# A minibinder on the helical face of a TetR-type protein

The surface covered by this binder lay toward the C-terminal end of its target, an HTH tetR-type domain-containing protein. It was a largely helical patch, with leucine, methionine and alanine side chains bordered by charged residues. The binder was a three-helix miniprotein of 68 residues. All structures and binding outcomes described here came from computational prediction, not from measurement.

Target sequence: MTLLRSDAALRRDQILDAADAVFSERGITAPLDLVVTRAGVGRATLYRNFPDRAALVEALFERAIGVLESAAPAHDLFGLVEQVGLALVASPALADYWRALEPGHPAATGARERLAKLFRAPLAASQAREECRADLRPADLVLVAGMLGAALRGATPAKRRNLVRRALELLQDGLGPPRRGR

Starting binder: SSSSMSKEDREDLRDLVKSMIEEAEKEAAINNNKIAASLARLLKRLLKSGFDSKYYHPYASILESYFN

Co-folded model of the target and the binder:
């Protein structure tokens, strides 16, 4: 929590929370008037902050990356992969946006690079401690974390979080170091 | 105390793993990603195993050999 955030920043977060809820319930094509109603702000206030749907969805993604960046120091590599997976299953809207981006699209390239950057230091540290495969690249972690988004098929938030953890356990066997080395 | 999953949770995991296989195979084909191909093969073997915790211990040993 930031005690020094401006009223504008708080209003922006209120709009983003509403957008996340509306898009998660109805899909990312839902009418923006539903976001206006859900946020409890004036229509002019919403459009002043987010001129269109693309701007709004991109801002949701940027906020999510910011939260992950703030959390990253508290996690090792696979803990951070888990946090990305948990973020995706907590927001169907983010998961849908991520899946809608085609490889090679400029927005997708930038998004993948920002997420890969998040993994760079933890991956290097993990490899230095021989806690994962030496041939992994940050982009591979982006792939793995994105795959965890499929855990949205769980019926409840608790089941979705459990599916993320279980799937990551399976993937860690494929991403971990050779066991024979000791 | 077994760590076995409920039938519903096992079915959910099976469906999740099928989705992950599709994603990994797509990535492997589009970008010639060897890690994605390896994950797809691993996930396919685990899918056939039924995801029993007792079964995971033998697979952990096999998986280490497989990726060496």
């Amino acid at each position: 929590m930031t005690l020094l955030r401006s009223d504008a920043a708080l209003r922006r977060d209120q709009i983003l929370d509403a957008a996340d809820a509306v898009f998660s319930e109805r899909g990312i094509t839902a009418p923006l008037d539903l976001v206006v109603t859900r946020a409890g702000v004036g229509r002019a206030t919403l459009y002043r902050n987010f001129p269109d749907r693309a701007a709004l969805v991109e801002a949701l993604f940027e906020r999510a990356i910011g939260v992950l960046e703030s959390a990253a120091p508290a996690h090792d590599l696979f803990g951070l992969v888990e946090q990305v997976g948990l973020a995706l299953v907590a927001s169907p809207a983010l998961a849908d946006y991520w899946r809608a981006l085609e490889p090679g699209h400029p927005a997708a390239t930038g998004a993948r690079e920002r997420l890969a950057k998040l993994f760079r230091a933890p991956l290097a540290a993990s490899q230095a401690r021989e806690e994962c495969r030496a041939d992994l690249r940050p982009a591979d972690l982006v792939l793995v974390a994105g795959m965890l988004g499929a855990a949205l098929r769980g019926a409840t938030p608790a089941k979705r979080r459990n599916l993320v953890r279980r799937a990551l356990e399976l993937l860690q066997d494929g991403l971990g170091p050779p066991r024979r080395g000791r | 105390s077994s760590s076995s999953m409920s039938k519903e949770d096992r079915e959910d995991l099976r469906d999740l793993v099928k989705s992950m296989i599709e994603e990994a195979e797509k990535e492997a084909a589009i970008n010639n990603n060897k890690i994605a191909a390896s994950l797809a093969r691993l996930l396919k073997r685990l899918l056939k195993s039924g995801f029993d915790s007792k079964y995971y211990h033998p697979y952990a040993s096999i998986l280490e050999s497989y990726f060496n």

Throughout, residues numbered up to 68 belong to the binder, and those numbered 99 or above belong to the target.

In the starting model, binder helix 1 laid L13, L16 and M20 across target M147, A150, A151, L163, A167 and L171. Helix 2 added L39, L43 and L46 against L170, L171 and L175. Around them, E8 and D9 formed salt bridges with target K159, S19 hydrogen-bonded to R153, and N33 to D140. Each step altered the running best, initially this design, and was compared with it.

## Step 1: L42Y

L42Y, applied to the starting binder, yielded a tighter predicted binder of the target. The leucine in helix 2 had only grazed target L170 and G174. Tyrosine packed against D173 and G174 and hydrogen-bonded to D173. Glycine leaves room on a helix surface for a flat ring, and a hydroxyl suits a neighbouring carboxylate, which plausibly explained the gain. Y42 was carried forward.

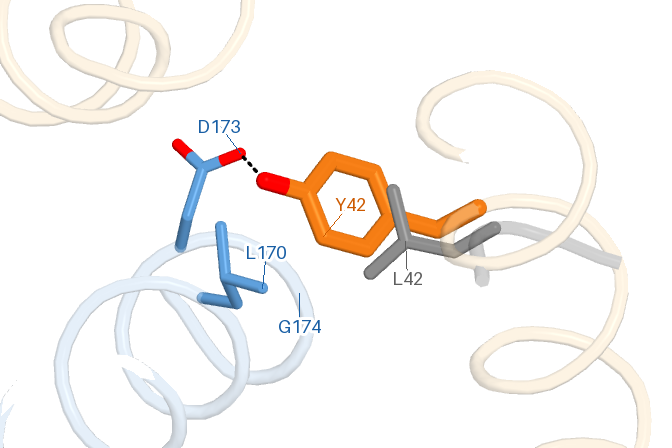
L42Y beside target L170, D173 and G174, with the old side chain gray, the new one orange and target residues blue. In every panel, a dashed line is a polar contact in that particular model; the description keeps to bonds found in a majority of the models.

## Step 2: D15R

As far as predicted binding went, D15R was neutral. The aspartate in helix 1 had rested against target R153, and arginine did likewise, although it brought two positive charges close together. Solvent screening may have softened the repulsion. D15 was retained.

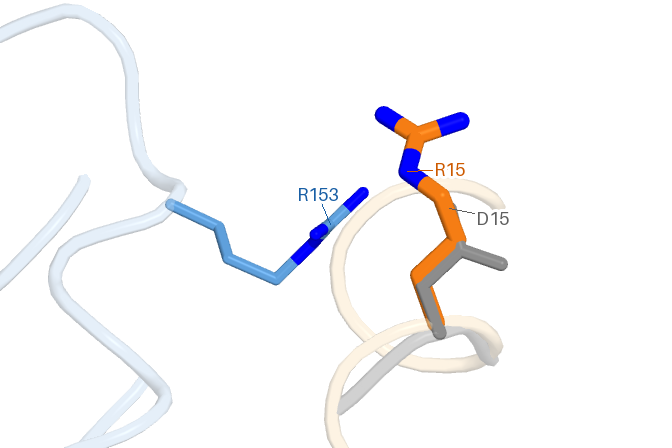
D15R beside target R153.

## Step 3: Y56L

The next change was Y56L, and the computed outcome was essentially no change. This loop tyrosine had brushed target R166 and E169, whereas leucine made no lasting contact. The ring's glancing contacts evidently contributed little. The running best stood.

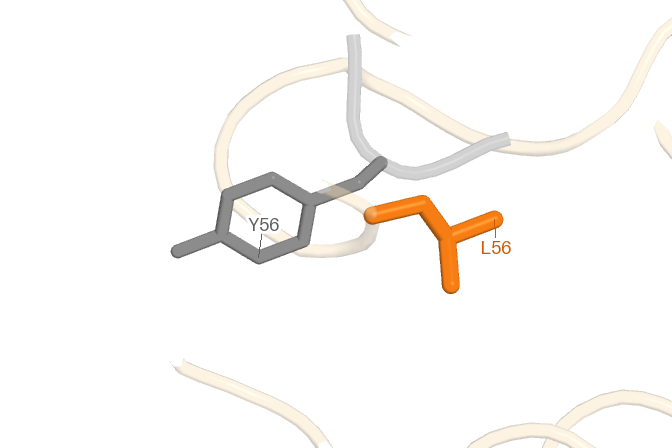
Y56L, with the old binder laid onto the new pose and no target residue near enough to draw.

## Step 4: D15V

When the binder carried D15V, its predicted affinity held steady. Valine lay against target R153 as aspartate had. With negative, positive and nonpolar side chains faring alike, charge seemed to matter little here. The substitution was not kept.

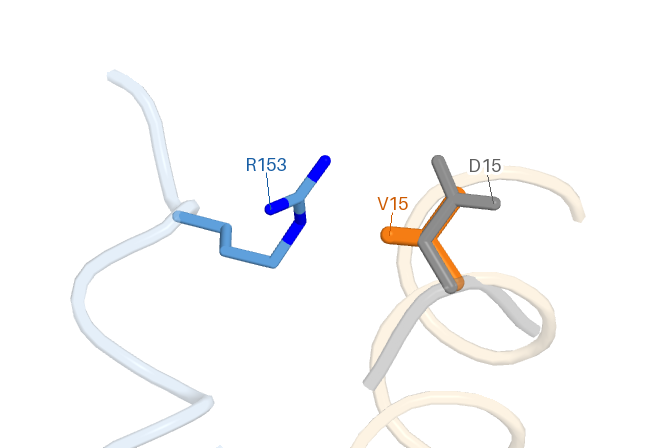
D15V next to target R153.

## Step 5: Y42L/P58E/Y59F/I62L

With Y42L/P58E/Y59F/I62L, the binder was predicted to bind far more loosely. All four original residues had touched target D173, with Y42 hydrogen-bonding to it and Y59, in helix 3, also reaching E169. The variant had no reliable pose from which to read new contacts. Removing two hydroxyls and adding a carboxylate near an acidic patch may have been unfavourable, but no substitution could be blamed alone. The set was discarded.

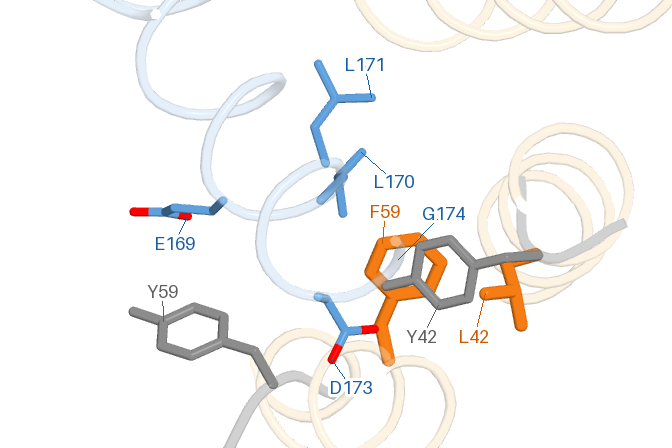
Y59F and Y42L laid onto the earlier design's pose, near target E169, L170, L171, D173 and G174.

## Step 6: D12F/L16R/M20Q/E23H

D12F/L16R/M20Q/E23H yielded a far looser binder in the prediction. Along helix 1, D12 had lain against target L163 and E23 against M147. Between them, L16 had covered A150, A151, L163 and A167, and M20 had covered M147, A167 and L171. The variant could not be placed with confidence. Burying charged or polar groups against hydrocarbon costs hydration without supplying new partners, so L16R and M20Q were plausible culprits, though neither was tested alone. None of the four was kept.

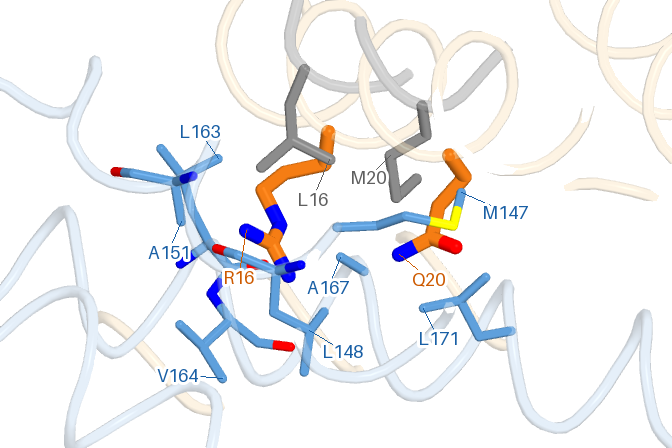
L16R and M20Q laid onto the earlier design's pose, among target residues including M147, A151, L163, A167 and L171.

## Step 7: Y42L/P58Q/Y59F/I62L

For modelled binding, Y42L/P58Q/Y59F/I62L was severely detrimental. The residues around target D173 were again replaced, and again no dependable pose emerged. This set differed from step 5 only in having neutral glutamine at position 58, so the added negative charge was not needed for the decline. Loss of the hydroxyls, or of the proline's constraint on the loop, remained possible causes. The running best was unchanged.

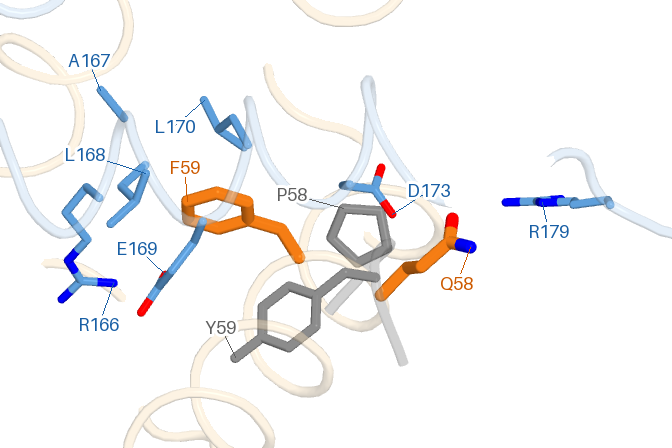
Y59F and P58Q laid onto the earlier design's pose, near target residues including E169, L170, D173 and R179.

## Step 8: Y66A

Y66A was introduced into helix 3, with no appreciable change in predicted binding. Neither side chain held a steady contact with the target. Elsewhere, binder M5 came to rest against target R166, without evident benefit. Y66 stayed.

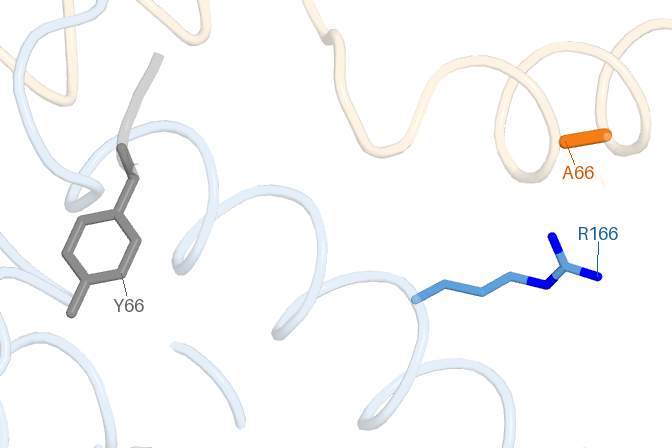
Y66A, with the old binder laid onto the new pose and target R166 drawn.

## Step 9: Y56W

With Y56W in place, computed affinity stayed about level. Tyrosine had skimmed target R166 and E169, and tryptophan skimmed these and L170. A larger ring apparently added little while its contacts remained so light. It was not adopted.

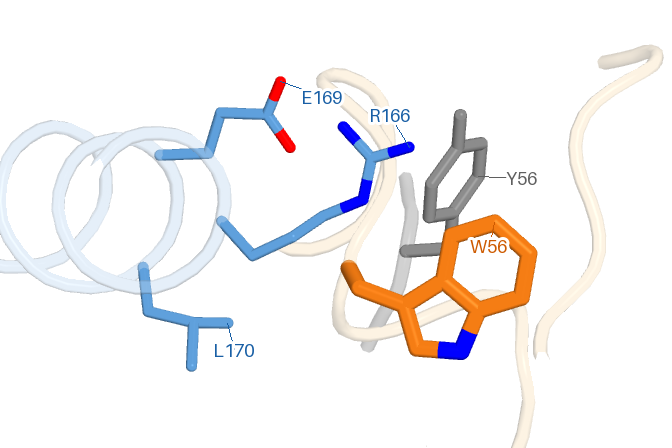
Y56W near target R166, E169 and L170.

## Step 10: Y42R/P58F/Y59L/S65T

The Y42R/P58F/Y59L/S65T variant was predicted to bind much more weakly. Y42, P58 and Y59 had all met target D173, while S65 had no regular partner. No trustworthy pose was found, even though arginine could in principle pair with aspartate. As in steps 5 and 7, positions 42, 58 and 59 changed together, suggesting that the group mattered without revealing each member's share. The variant was set aside.

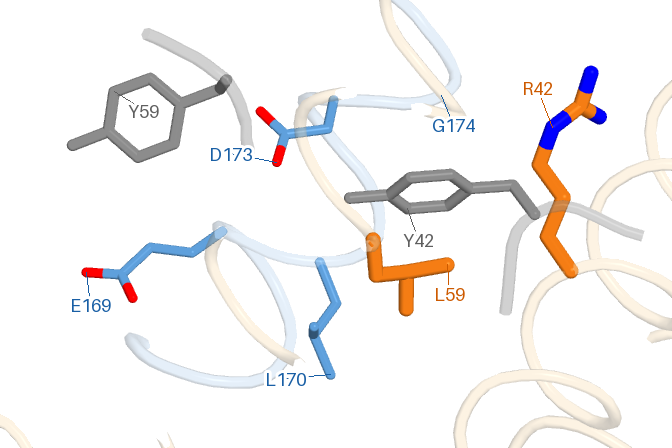
Y42R and Y59L with target E169, L170, D173 and G174.

## Step 11: L43I

L43I, applied to helix 2, gave a looser predicted binder. In the running best, leucine had lightly touched target M147 and L170, and isoleucine lightly touched L171 instead. Such faint contacts did not explain the decline. Isoleucine branches closer to the backbone and may have disturbed the packing of the helix. L43 was retained.

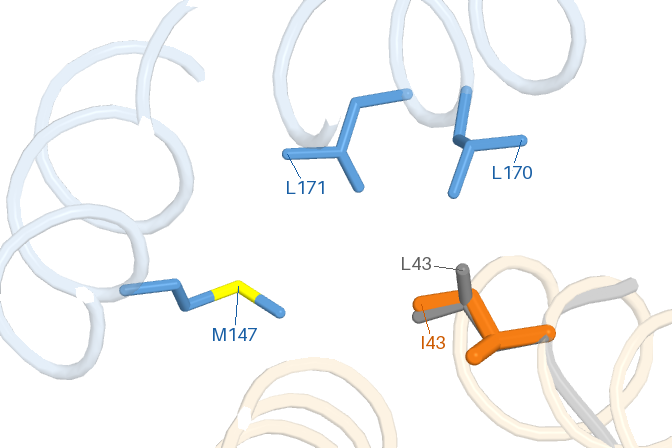
L43I near target M147, L170 and L171.

## Step 12: N68L

In terms of computed binding, N68L was neutral. The binder's last residue made no persistent target contact in either form, so the added hydrocarbon had no target surface to cover. Binder M5 again settled against target R166. The running best stood.

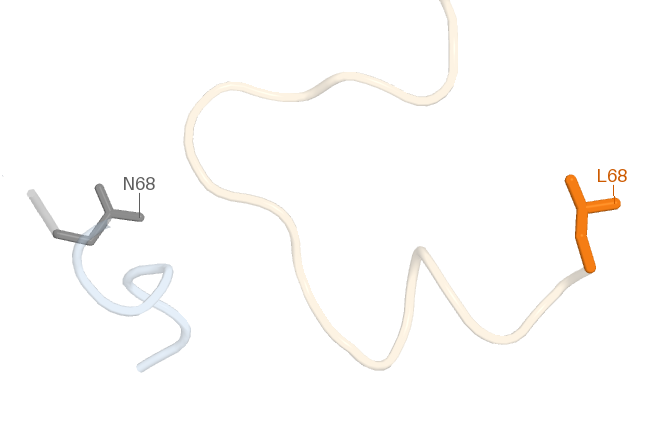
N68L, with the old binder laid onto the new pose and no target residue within drawing range.

## Step 13: E8D

Helix 1 received E8D, and predicted binding was about the same. The shorter aspartate lost the salt bridge to target K159, and binder L13 lost its packing against L163. Exposed ion pairs compete with water and often contribute little, and neighbouring D9 may have sufficed as the lysine's partner. E8 was kept.

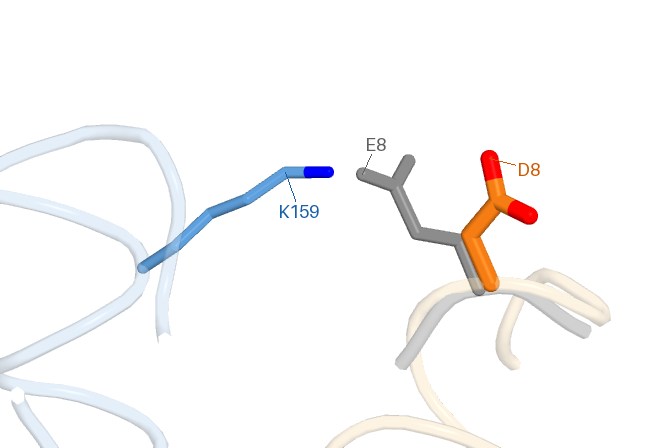
E8D and target K159.

## Step 14: L16V

When the binder carried L16V, its predicted affinity rose. Leucine had packed against target A150, A151, L163 and A167. Valine kept A150 and L163, gave up the other two and reached R153. Elsewhere, binder D15 formed a salt bridge with R153, and M5 packed against R166. The smaller side chain, still nonpolar, may have let helix 1 seat more comfortably on this alanine-lined surface. V16 joined Y42 in the running best.

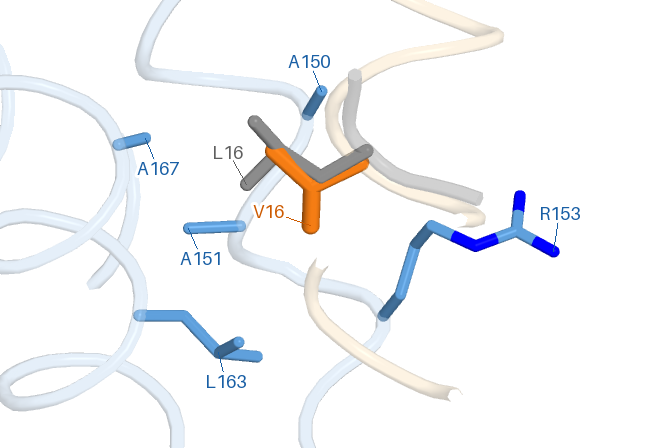
L16V among target A150, A151, R153, L163 and A167.

## Step 15: L43N

With L43N, the binder was modelled as binding far more loosely. Leucine had just reached target M147 and L171, and asparagine just reached L170 and L171. The effects spread further: D15 lost its packing and salt bridge with R153, Y42 traded a hydrogen bond to the L170 backbone for one to D173, and L39 gained contact with L171.

Together with step 11, this suggested that L43 helped to position the binder, a role needing both leucine's shape and its nonpolar character. L43 remained.

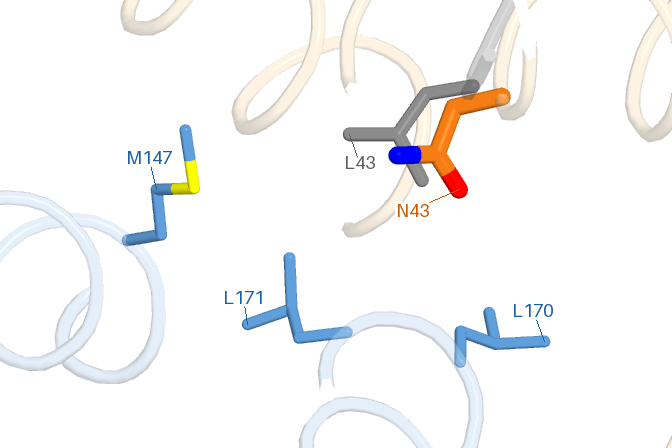
L43N beside target M147, L170 and L171.

## Step 16: D15E

D15E yielded a binder predicted to be equivalent to the running best. Glutamate still lay against target R153 but did not keep the aspartate's salt bridge. That ion pair was therefore unlikely to have been the main source of the gain in step 14. The substitution was not carried forward from this step.

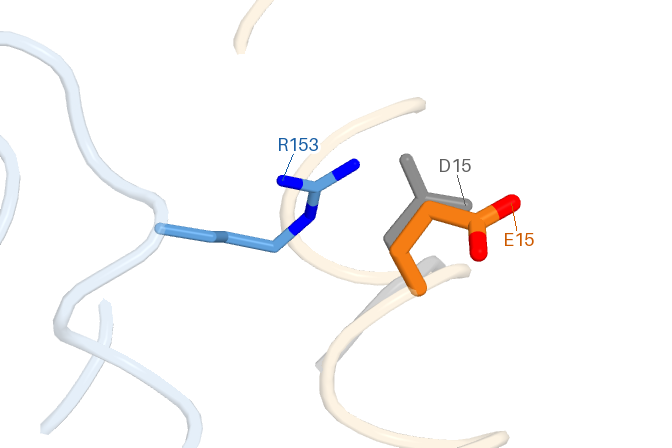
D15E against target R153.

## Step 17: M5V/L13M/D15A/L46H

As far as modelled binding went, M5V/L13M/D15A/L46H was neutral. V5 lost the methionine's contact with target R166. M13 kept the leucine's contacts with L163, R166 and A167, but not L170. A15 touched R153 without a salt bridge, and H46 packed against L170 as leucine had. Y42 also gained packing on L170. These positions appeared tolerant, although gains and losses could have cancelled. The running best was unchanged.

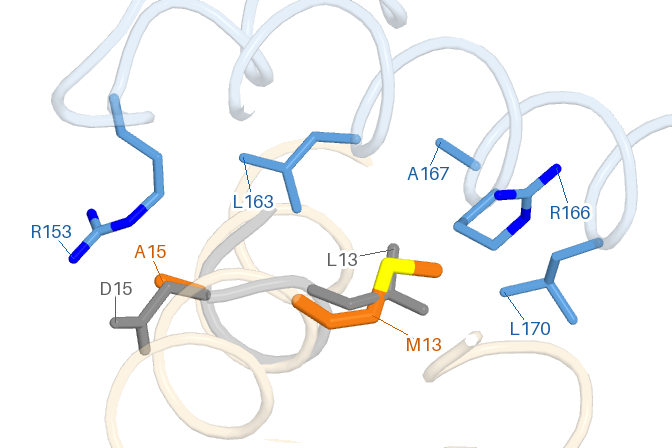
L13M and D15A with target R153, L163, R166, A167 and L170.

## Step 18: D15E/S19E/L46V/Y56R

The binder was given D15E/S19E/L46V/Y56R, and the predicted outcome was an improvement. S19 had barely reached target A150, whereas E19 packed against it and formed a salt bridge with R99. Y56 had grazed R166, whereas R56 packed against L170 and D173 and formed a salt bridge with the latter. E15 stayed against R153 without the aspartate's ion pair, and V46 kept only a light touch on L170. Y42 gained packing on L170 and a hydrogen bond to the G174 backbone.

Glutamate and arginine can lay their methylene groups on nonpolar surface while their tips reach an opposite charge. That offered a plausible explanation, and it fitted the lack of benefit from uncharged leucine or tryptophan at position 56. However, only D15E had been tested alone, with a neutral result, so the credit could not be divided. All four substitutions were carried forward.

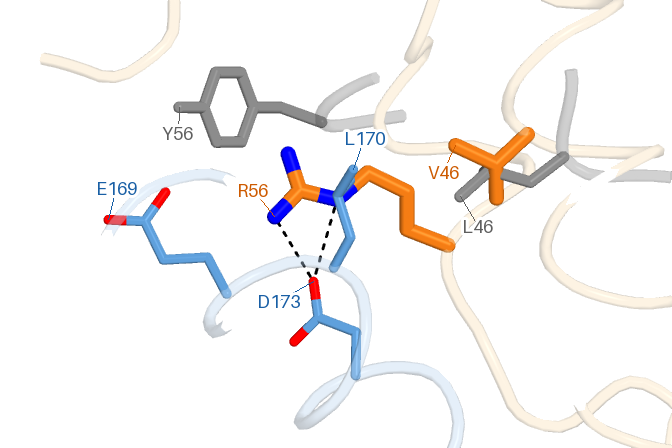
Y56R and L46V, with the old binder laid onto the new pose, near target E169, L170 and D173.

## The final design

The best design overall combined D15E/V16 in helix 1 with E19, Y42, V46 and R56; relative to the start, its substitutions were D15E/L16V/S19E/L42Y/L46V/Y56R. It was predicted to bind far better than the starting binder, with a confidently modelled interface.

Final binder: SSSSMSKEDREDLREVVKEMIEEAEKEAAINNNKIAASLARYLKRVLKSGFDSKYRHPYASILESYFN

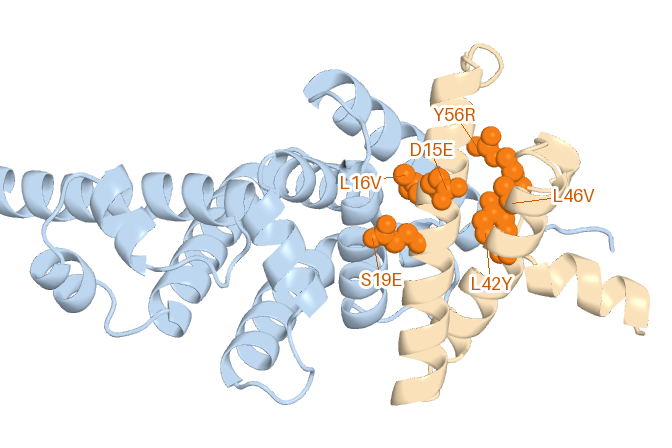
The final complex, with the target pale blue, the binder pale orange and side chains that differ from the start as orange spheres.

## What the predictions favoured for this target

The predictions favoured a nonpolar centre, with binder L13, V16, M20, L39 and L43 covering the target surface around M147, A150, L163, A167, L170 and L171. Shape appeared to count for more than bulk: valine outperformed leucine at position 16, while leucine outperformed both isoleucine and asparagine at 43.

At the edge, they favoured tyrosine at 42, its ring against G174 and its hydroxyl within reach of D173 or the nearby backbone. Long charged side chains, E19 facing R99 and R56 facing D173, were favoured as part of a combination. Position 15 accepted varied chemistry, and the substitutions tried at 8, 66 and 68 made little difference.

The changes to avoid were those replacements of L43 and, judged only from grouped substitutions, charged or polar residues at 16 and 20 and simultaneous replacement of Y42, P58 and Y59.